Mutations in a nanobody against a bacterial heme-binding protein

The target is a bacterial heme-binding protein: MTEKLSTEIVNGAIEYALTVTKIHYDNKPMSIAICDAQGFLLAFIRKEHVKLLTIELTQHKAYTSARMGCTTRDFLHRLQKENLEINFFADKKFTALPGGIPLINKHNQCIGAVAVGGISSEGDHQVAEMVATHILNSIKE

The starting nanobody, numbered sequentially rather than by an antibody scheme: QVQLVESGGALVQPGGSLRLSCAASGFTYRISLARWYRQAPGKEREWVAGMVVPNGLTSYEDSVKGRFTISRDDARNTVYLQMNSLKPEDTAVYYCNVLSARSYWGQGTQVTVSS

Folding the sequences together gives this model.
């Protein structure tokens, strides 16, 4: 039951991400993915001139954050701290590159994830975090 | 009912100044973006200025940088566009746009810069 991530909210989040990147990151080419709590894609858009790597990578960042319930930056820190390899998690779609943010509502439930790719590790994380905050502010409850 | 009402459009001489206002009311959710667009006769609507709310980061279309300033009065829920050093090329209908859960447009206000 994936209530609260309506198409209207998802479309607004895409608009927000593109505008924030224009304003904050000099309109740098980027892509954004939004998925539900199970990691199934709800929306993906890429700007002109994004590197090919970011097309699937951004979707995998969102997927990873939804399945792990944490940011991909935190996932990276965990792998480094515990000396783990990502393939130990037995999911070929996992990535630990920063830019994936889980959507955690005020009831501590994961309702989906958002990810950004193509700016930089810090820029992807920052924009995705801003988008996640925008989405959560748009949800009734 | 969500409403955006622009005002302040006028006829001014080149080099003059105007301040446009966009009063926002009826929003259930926080406004995340405030933007100004303009549309000259026979042309497509173009982005002029934008602000990420609440942190206040702004950006401008190249031809208006240094002349136009977007700002916001949180207490009055109003967005402004201060336009200085106006040129005939700035003649257009100016539209306010805000994003909350979805985006909303105002009706537009006419700015005419002519001798």

All structures and binding changes here are computed predictions, not laboratory measurements.

1. Q: Do the mutations R35Y and S59T make the starting nanobody a better or a worse binder? A: A far worse one, by prediction. In CDR1, binder R35 forms a salt bridge with target E15 and a hydrogen bond to target T19, whereas Y35 rests on target T19 and I23. In CDR2, S59 packs against target I23, whereas T59 hydrogen-bonds to target H24. Binder V52 also loses its hold on target V20 and I23. This variant cannot separate the two mutations, and neither is kept.

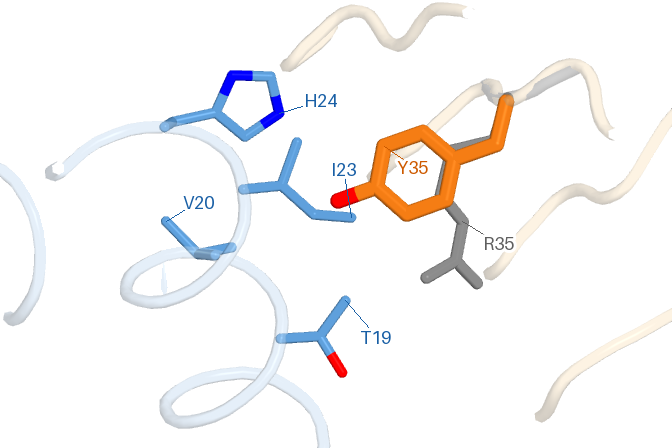
R35Y near target T19, V20, I23 and H24, with the old binder laid onto the new pose (old side chain gray, new one orange, target residues blue). These views use one predicted model apiece and draw its polar contacts as dashes; the text follows the consensus of the predictions, so the two can differ.

2. Q: What does V52P do to the binding of the starting design? A: It is predicted to impair binding severely. In CDR2, V52 lies against target V20 and I23, a hydrophobic patch on a helix. With proline, the nanobody cannot be placed reliably on the target. Proline may distort the loop or fit that patch poorly. Valine stays.

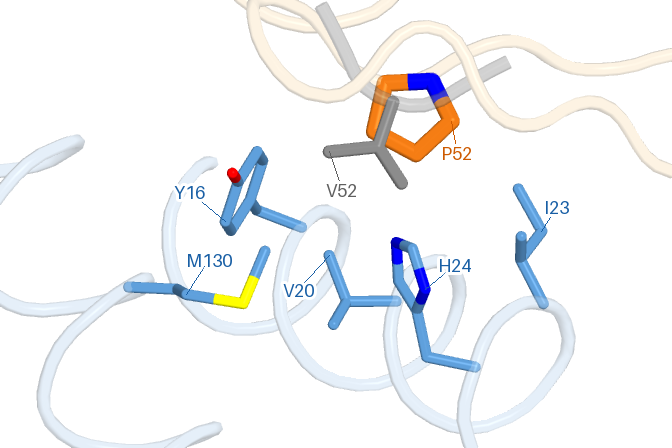
V52P near target Y16, V20 and I23.

3. Q: Will the target be bound less tightly after L99Y? A: Yes, much less tightly, according to the prediction. In CDR3, L99 nestles among target G12, Y16 and H134. The tyrosine variant yields no trustworthy complex, which suggests that the space beside the glycine suits leucine but not a long, rigid phenol. Leucine stays.

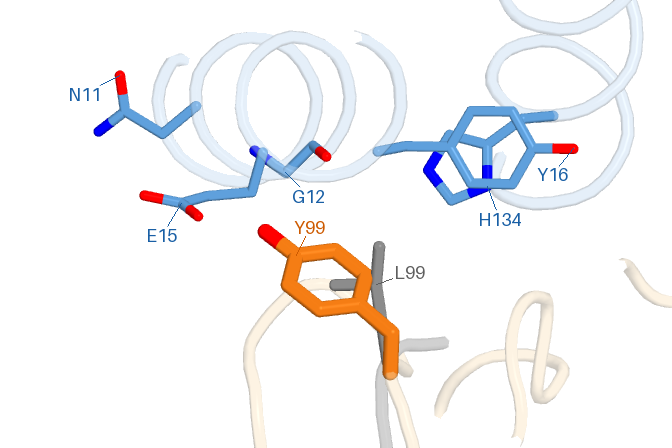
L99Y near target G12, Y16 and H134.

4. Q: Does N97S make a better or a worse binder? A: Neither; predicted binding stays comparable. In CDR3, N97 only grazes target E15, and serine makes no consistent contact. Binder R35 loses its packing against target E15 and its hydrogen bond to target T19, apparently at little cost. The mutation is not kept.

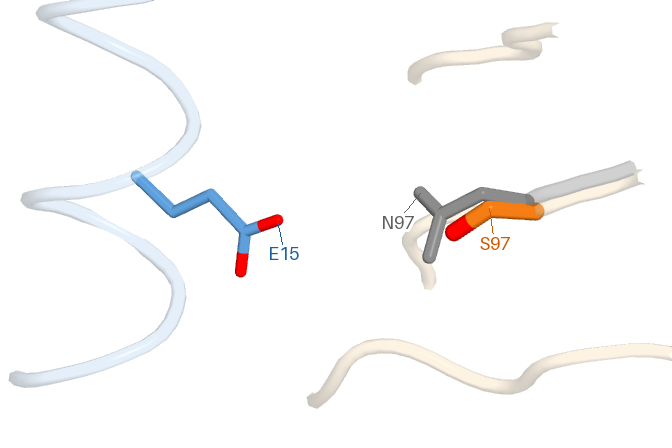
N97S near target E15.

5. Q: How does S100G affect binding? A: It leaves predicted binding about the same. Serine and glycine alike merely brush target H134 and S138, so this CDR3 side chain probably contributes little. Binder R35 stops packing against target E15 but retains the salt bridge. The starting design remains the best so far.

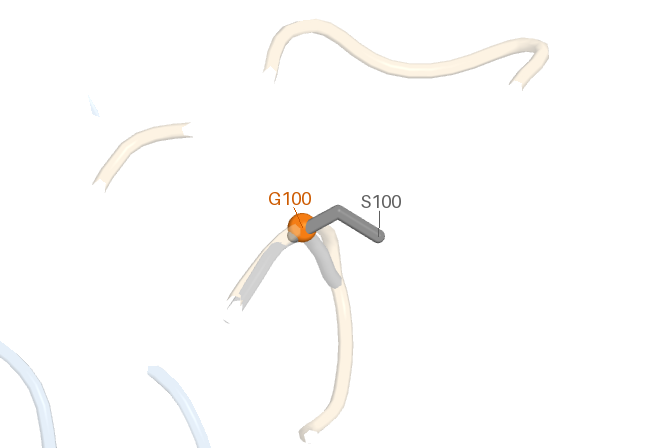
S100G, with no target residue close enough to be drawn.

6. Q: Will the target be held less tightly after R35N? A: No, about equally tightly in the prediction. The shorter, neutral asparagine gives up the salt bridge to target E15 and the hydrogen bond to target T19, which it now scarcely reaches. Those bonds seem to add little overall, perhaps because water competes well for the same groups. With no clear gain, R35 stays.

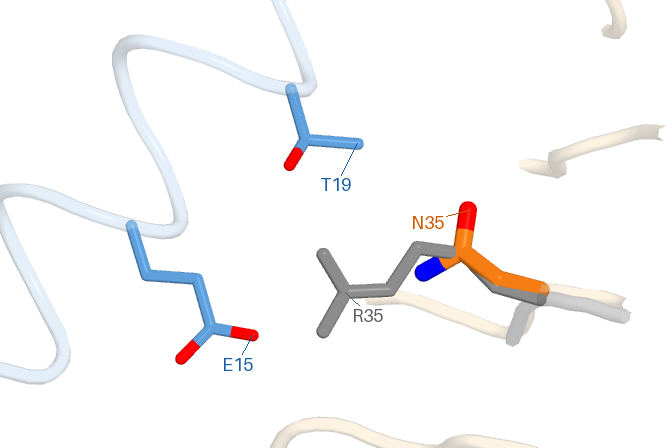
R35N near target E15 and T19.

7. Q: Do Y29H and N55D together make a better or a worse binder? A: A better one, by prediction. In CDR1, H29 preserves tyrosine's packing against target S138 and K140 and adds a hydrogen bond to the S138 backbone. In CDR2, N55 only skims target M130, whereas D55 hydrogen-bonds to target H24, a natural partner for a carboxylate. Either new bond, or both, could explain the gain. Both mutations are carried forward.

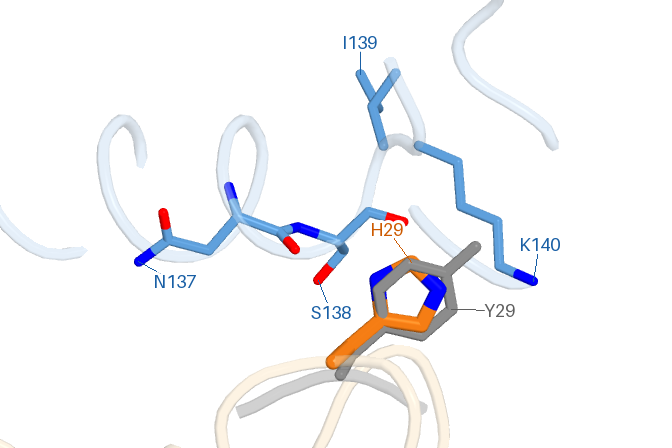
Y29H near target N137, S138, I139 and K140.

8. Q: What do L33V and G50S do to the best design so far? A: They greatly impair its predicted binding. In CDR1, V33 meets target Y16 and T19 as leucine does, while S50 in CDR2, like glycine, hardly touches target I23. Packing is lost between binder S32 and target H134, and between binder V52 and target V20. A shorter side chain at 33 or an added one at 50 might unsettle the fit, but neither is isolated. Both are dropped.

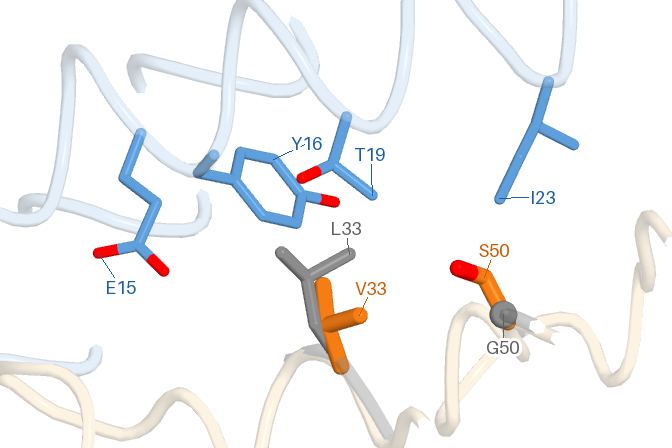
L33V and G50S near target E15, Y16, T19 and I23.

9. Q: Will the target be bound less tightly after S59T alone? A: Yes, the modelled binding is far weaker. Threonine sits against target I23 just as serine does, although packing is lost between binder H29 and target K140, and between binder S32 and target H134. These changes do not readily explain so large a drop. The result does suggest that S59T could account for the loss in variant 1. Serine stays.

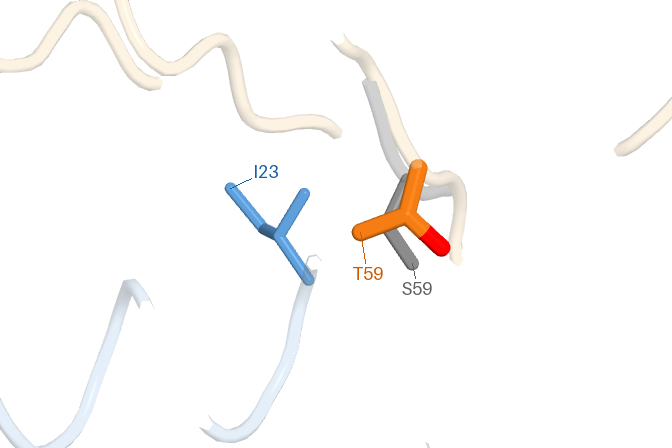
S59T near target I23.

10. Q: Is the nanobody a better or a worse binder with M51L? A: A worse one, as computed. Both side chains at this CDR2 position only graze target I23, so the contacts do not explain the result. Branched leucine may fit the nanobody's own structure less well than flexible methionine, which is retained.

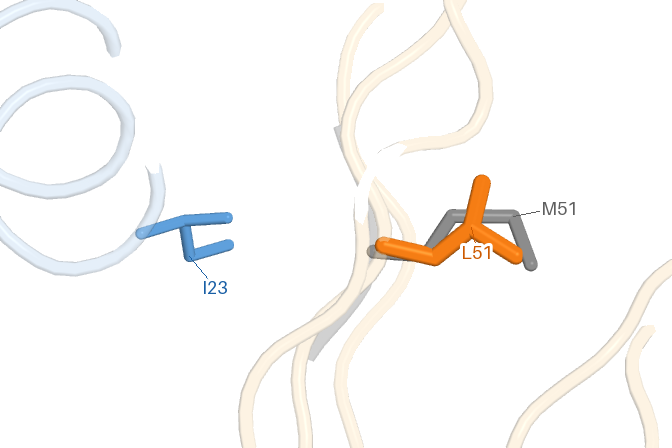
M51L near target I23.

11. Q: What does A101V do to binding? A: It is predicted to enhance binding. In CDR3, alanine only just reaches target E8, I9, G12 and S138, whereas valine packs against E8, I9 and S138. Its extra carbons probably fill a gap between helical parts of the target, outweighing the lost packing of binder S32 against target H134. V101 joins H29 and D55 in the best design so far.

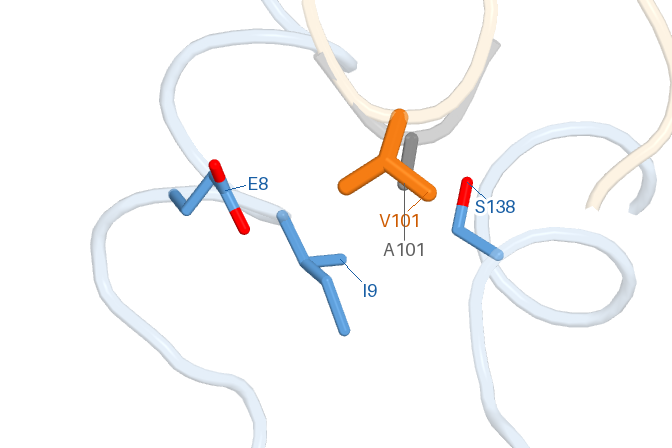
A101V near target E8, I9 and S138.

12. Q: Will L99I loosen the hold on the target? A: Yes, the predicted hold is much looser. Binder L99 spans target Y16 and H134, while isoleucine lies against target E15 and Y16 and lets go of H134. Binder V52 also parts from target V20. Since these isomers are equal in size and tyrosine also fares poorly, the site appears to depend on leucine's shape. L99 stays.

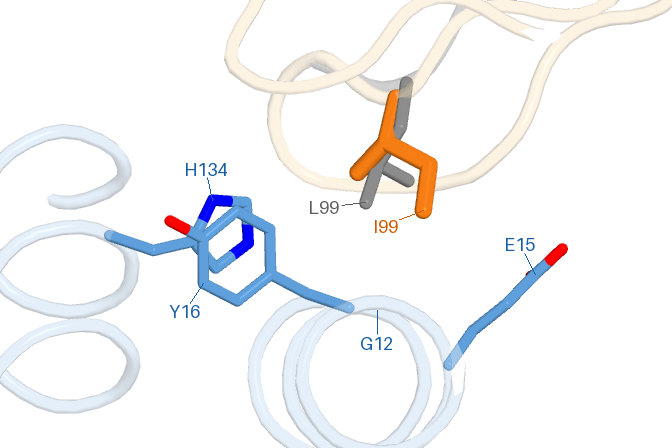
L99I near target G12, E15, Y16 and H134.

13. Q: Do L57F and S100N make a better or a worse binder? A: Neither; it is expected to bind comparably. In CDR2, L57 contacts target I23 and H24, while phenylalanine keeps only H24. Binder N100, like serine, stays at the fringe of target H134 and S138. Binder H29 trades target K140 for E141, and binder R30 leaves target N137. The effects may be small or may cancel, and neither mutation is kept.

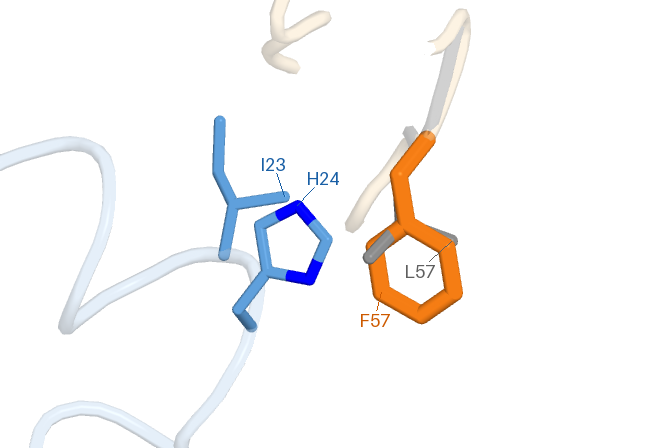
L57F near target I23 and H24.

14. Q: How do L57V and S100Y affect binding? A: They leave computed binding essentially unchanged. Binder V57 maintains leucine's contacts with target I23 and H24, and even a large tyrosine at binder position 100 only brushes target H134 and S138. Binder H29 shifts to target N137 and loses its hydrogen bond to target S138, so that bond may be dispensable. Neither mutation is carried forward.

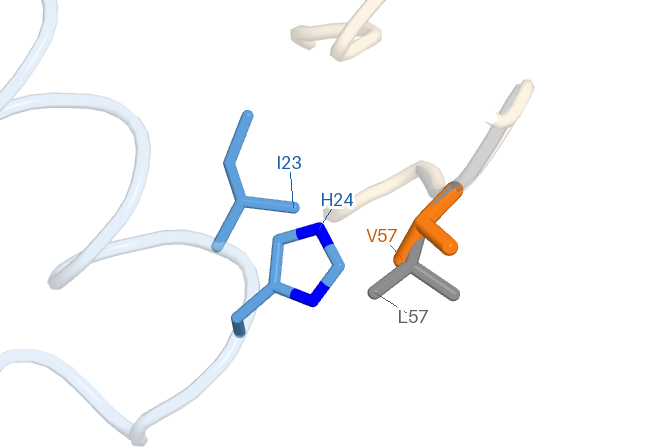
L57V near target I23 and H24.

15. Q: Will the target be bound less tightly after V52M? A: Yes, less tightly, by prediction. Methionine covers target V20 and I23 as valine does, but the hydrogen bond from binder D55 to target H24 disappears. The longer side chain may nudge CDR2 out of position, so hydrophobicity alone seems insufficient here. Valine stays.

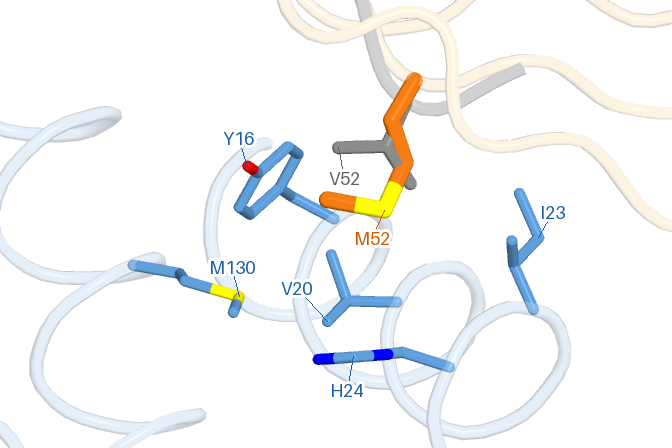
V52M near target V20, I23 and H24.

16. Q: Is the nanobody a better or a worse binder with S32A and V101P? A: A worse one in the prediction. Binder A32 still lies against target Y16 but lacks the hydroxyl that bonds to target H134. Binder P101 replaces valine's packing against target E8, I9 and S138 with glancing contacts, and binder L99 also loses target H134. Either mutation could be responsible, and both are dropped.

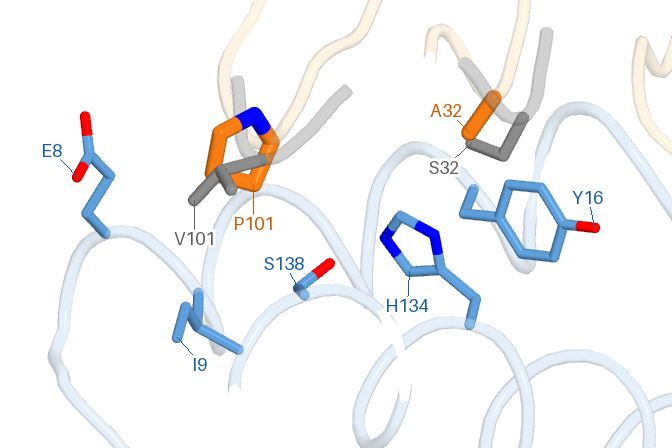
V101P and S32A near target E8, I9, Y16, H134 and S138.

17. Q: What do S32L and D55F do to binding? A: They are predicted to impair it severely. Both put bulky hydrophobic groups in place of hydrogen-bonding ones: binder S32 bonds to target H134, and binder D55 to target H24. No dependable arrangement of the complex emerges, so the new contacts are unknown. Crowding or lost polar pairing at either site is plausible. Neither mutation is kept.

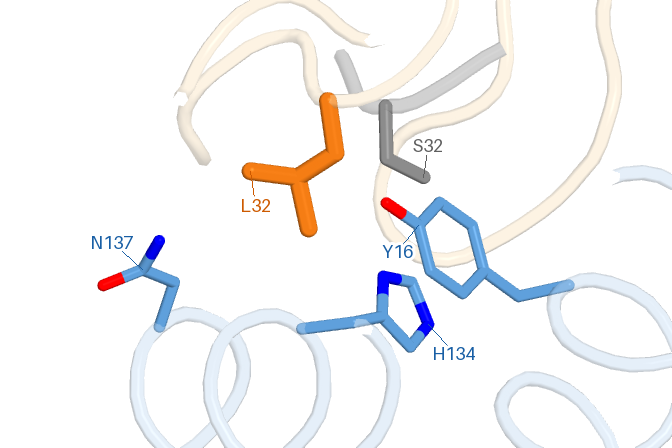
S32L near target Y16, H134 and N137.

18. Q: Will the target be held less tightly after L57K? A: No, more tightly, according to the prediction. Lysine packs against target I23 and H24 as leucine does, so the contacts do not explain the gain. Its hydrocarbon stem may supply the packing while its charged tip stays in water. The mutation is kept.

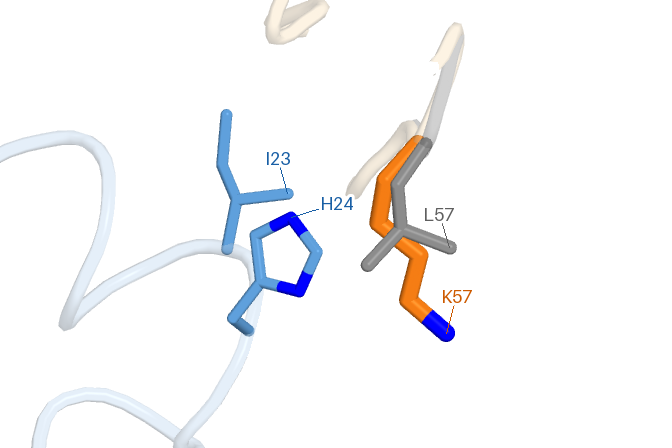
L57K near target I23 and H24.

The best design overall carries Y29H, N55D, L57K and A101V, and is predicted to bind far better than the starting nanobody: QVQLVESGGALVQPGGSLRLSCAASGFTHRISLARWYRQAPGKEREWVAGMVVPDGKTSYEDSVKGRFTISRDDARNTVYLQMNSLKPEDTAVYYCNVLSVRSYWGQGTQVTVSS

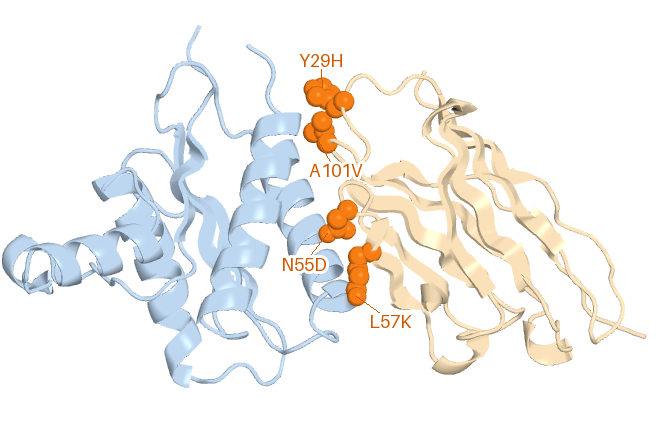
The final complex, with the target pale blue, the binder pale orange and the side chains that differ from the start as orange spheres.

What does this target want from a binder? The predictions favor closely fitted aliphatic side chains against its helices: leucine at binder 99 across target Y16 and H134, valine at binder 52 on target Y16, V20 and I23, and valine at binder 101 against target E8, I9 and S138. Binder L33 adds packing on target Y16 and T19, though its role is not tested alone.

Around these, the favored design offers polar partners: binder S32 for target H134, binder D55 for target H24, and binder H29 for the backbone of target S138. The evidence for all three comes from paired mutations. Beside target I23, the predictions prefer lysine at binder 57 and serine at binder 59. Binder position 100 appears tolerant, and binder R35 can give up its salt bridge for asparagine at little predicted cost.

The predictions argue against proline or methionine at binder 52, tyrosine at binder 99, and the pairs L33V with G50S, S32A with V101P, and S32L with D55F. They also warn against trusting conservative swaps: M51L weakens predicted binding, and L99I and S59T each weaken it greatly.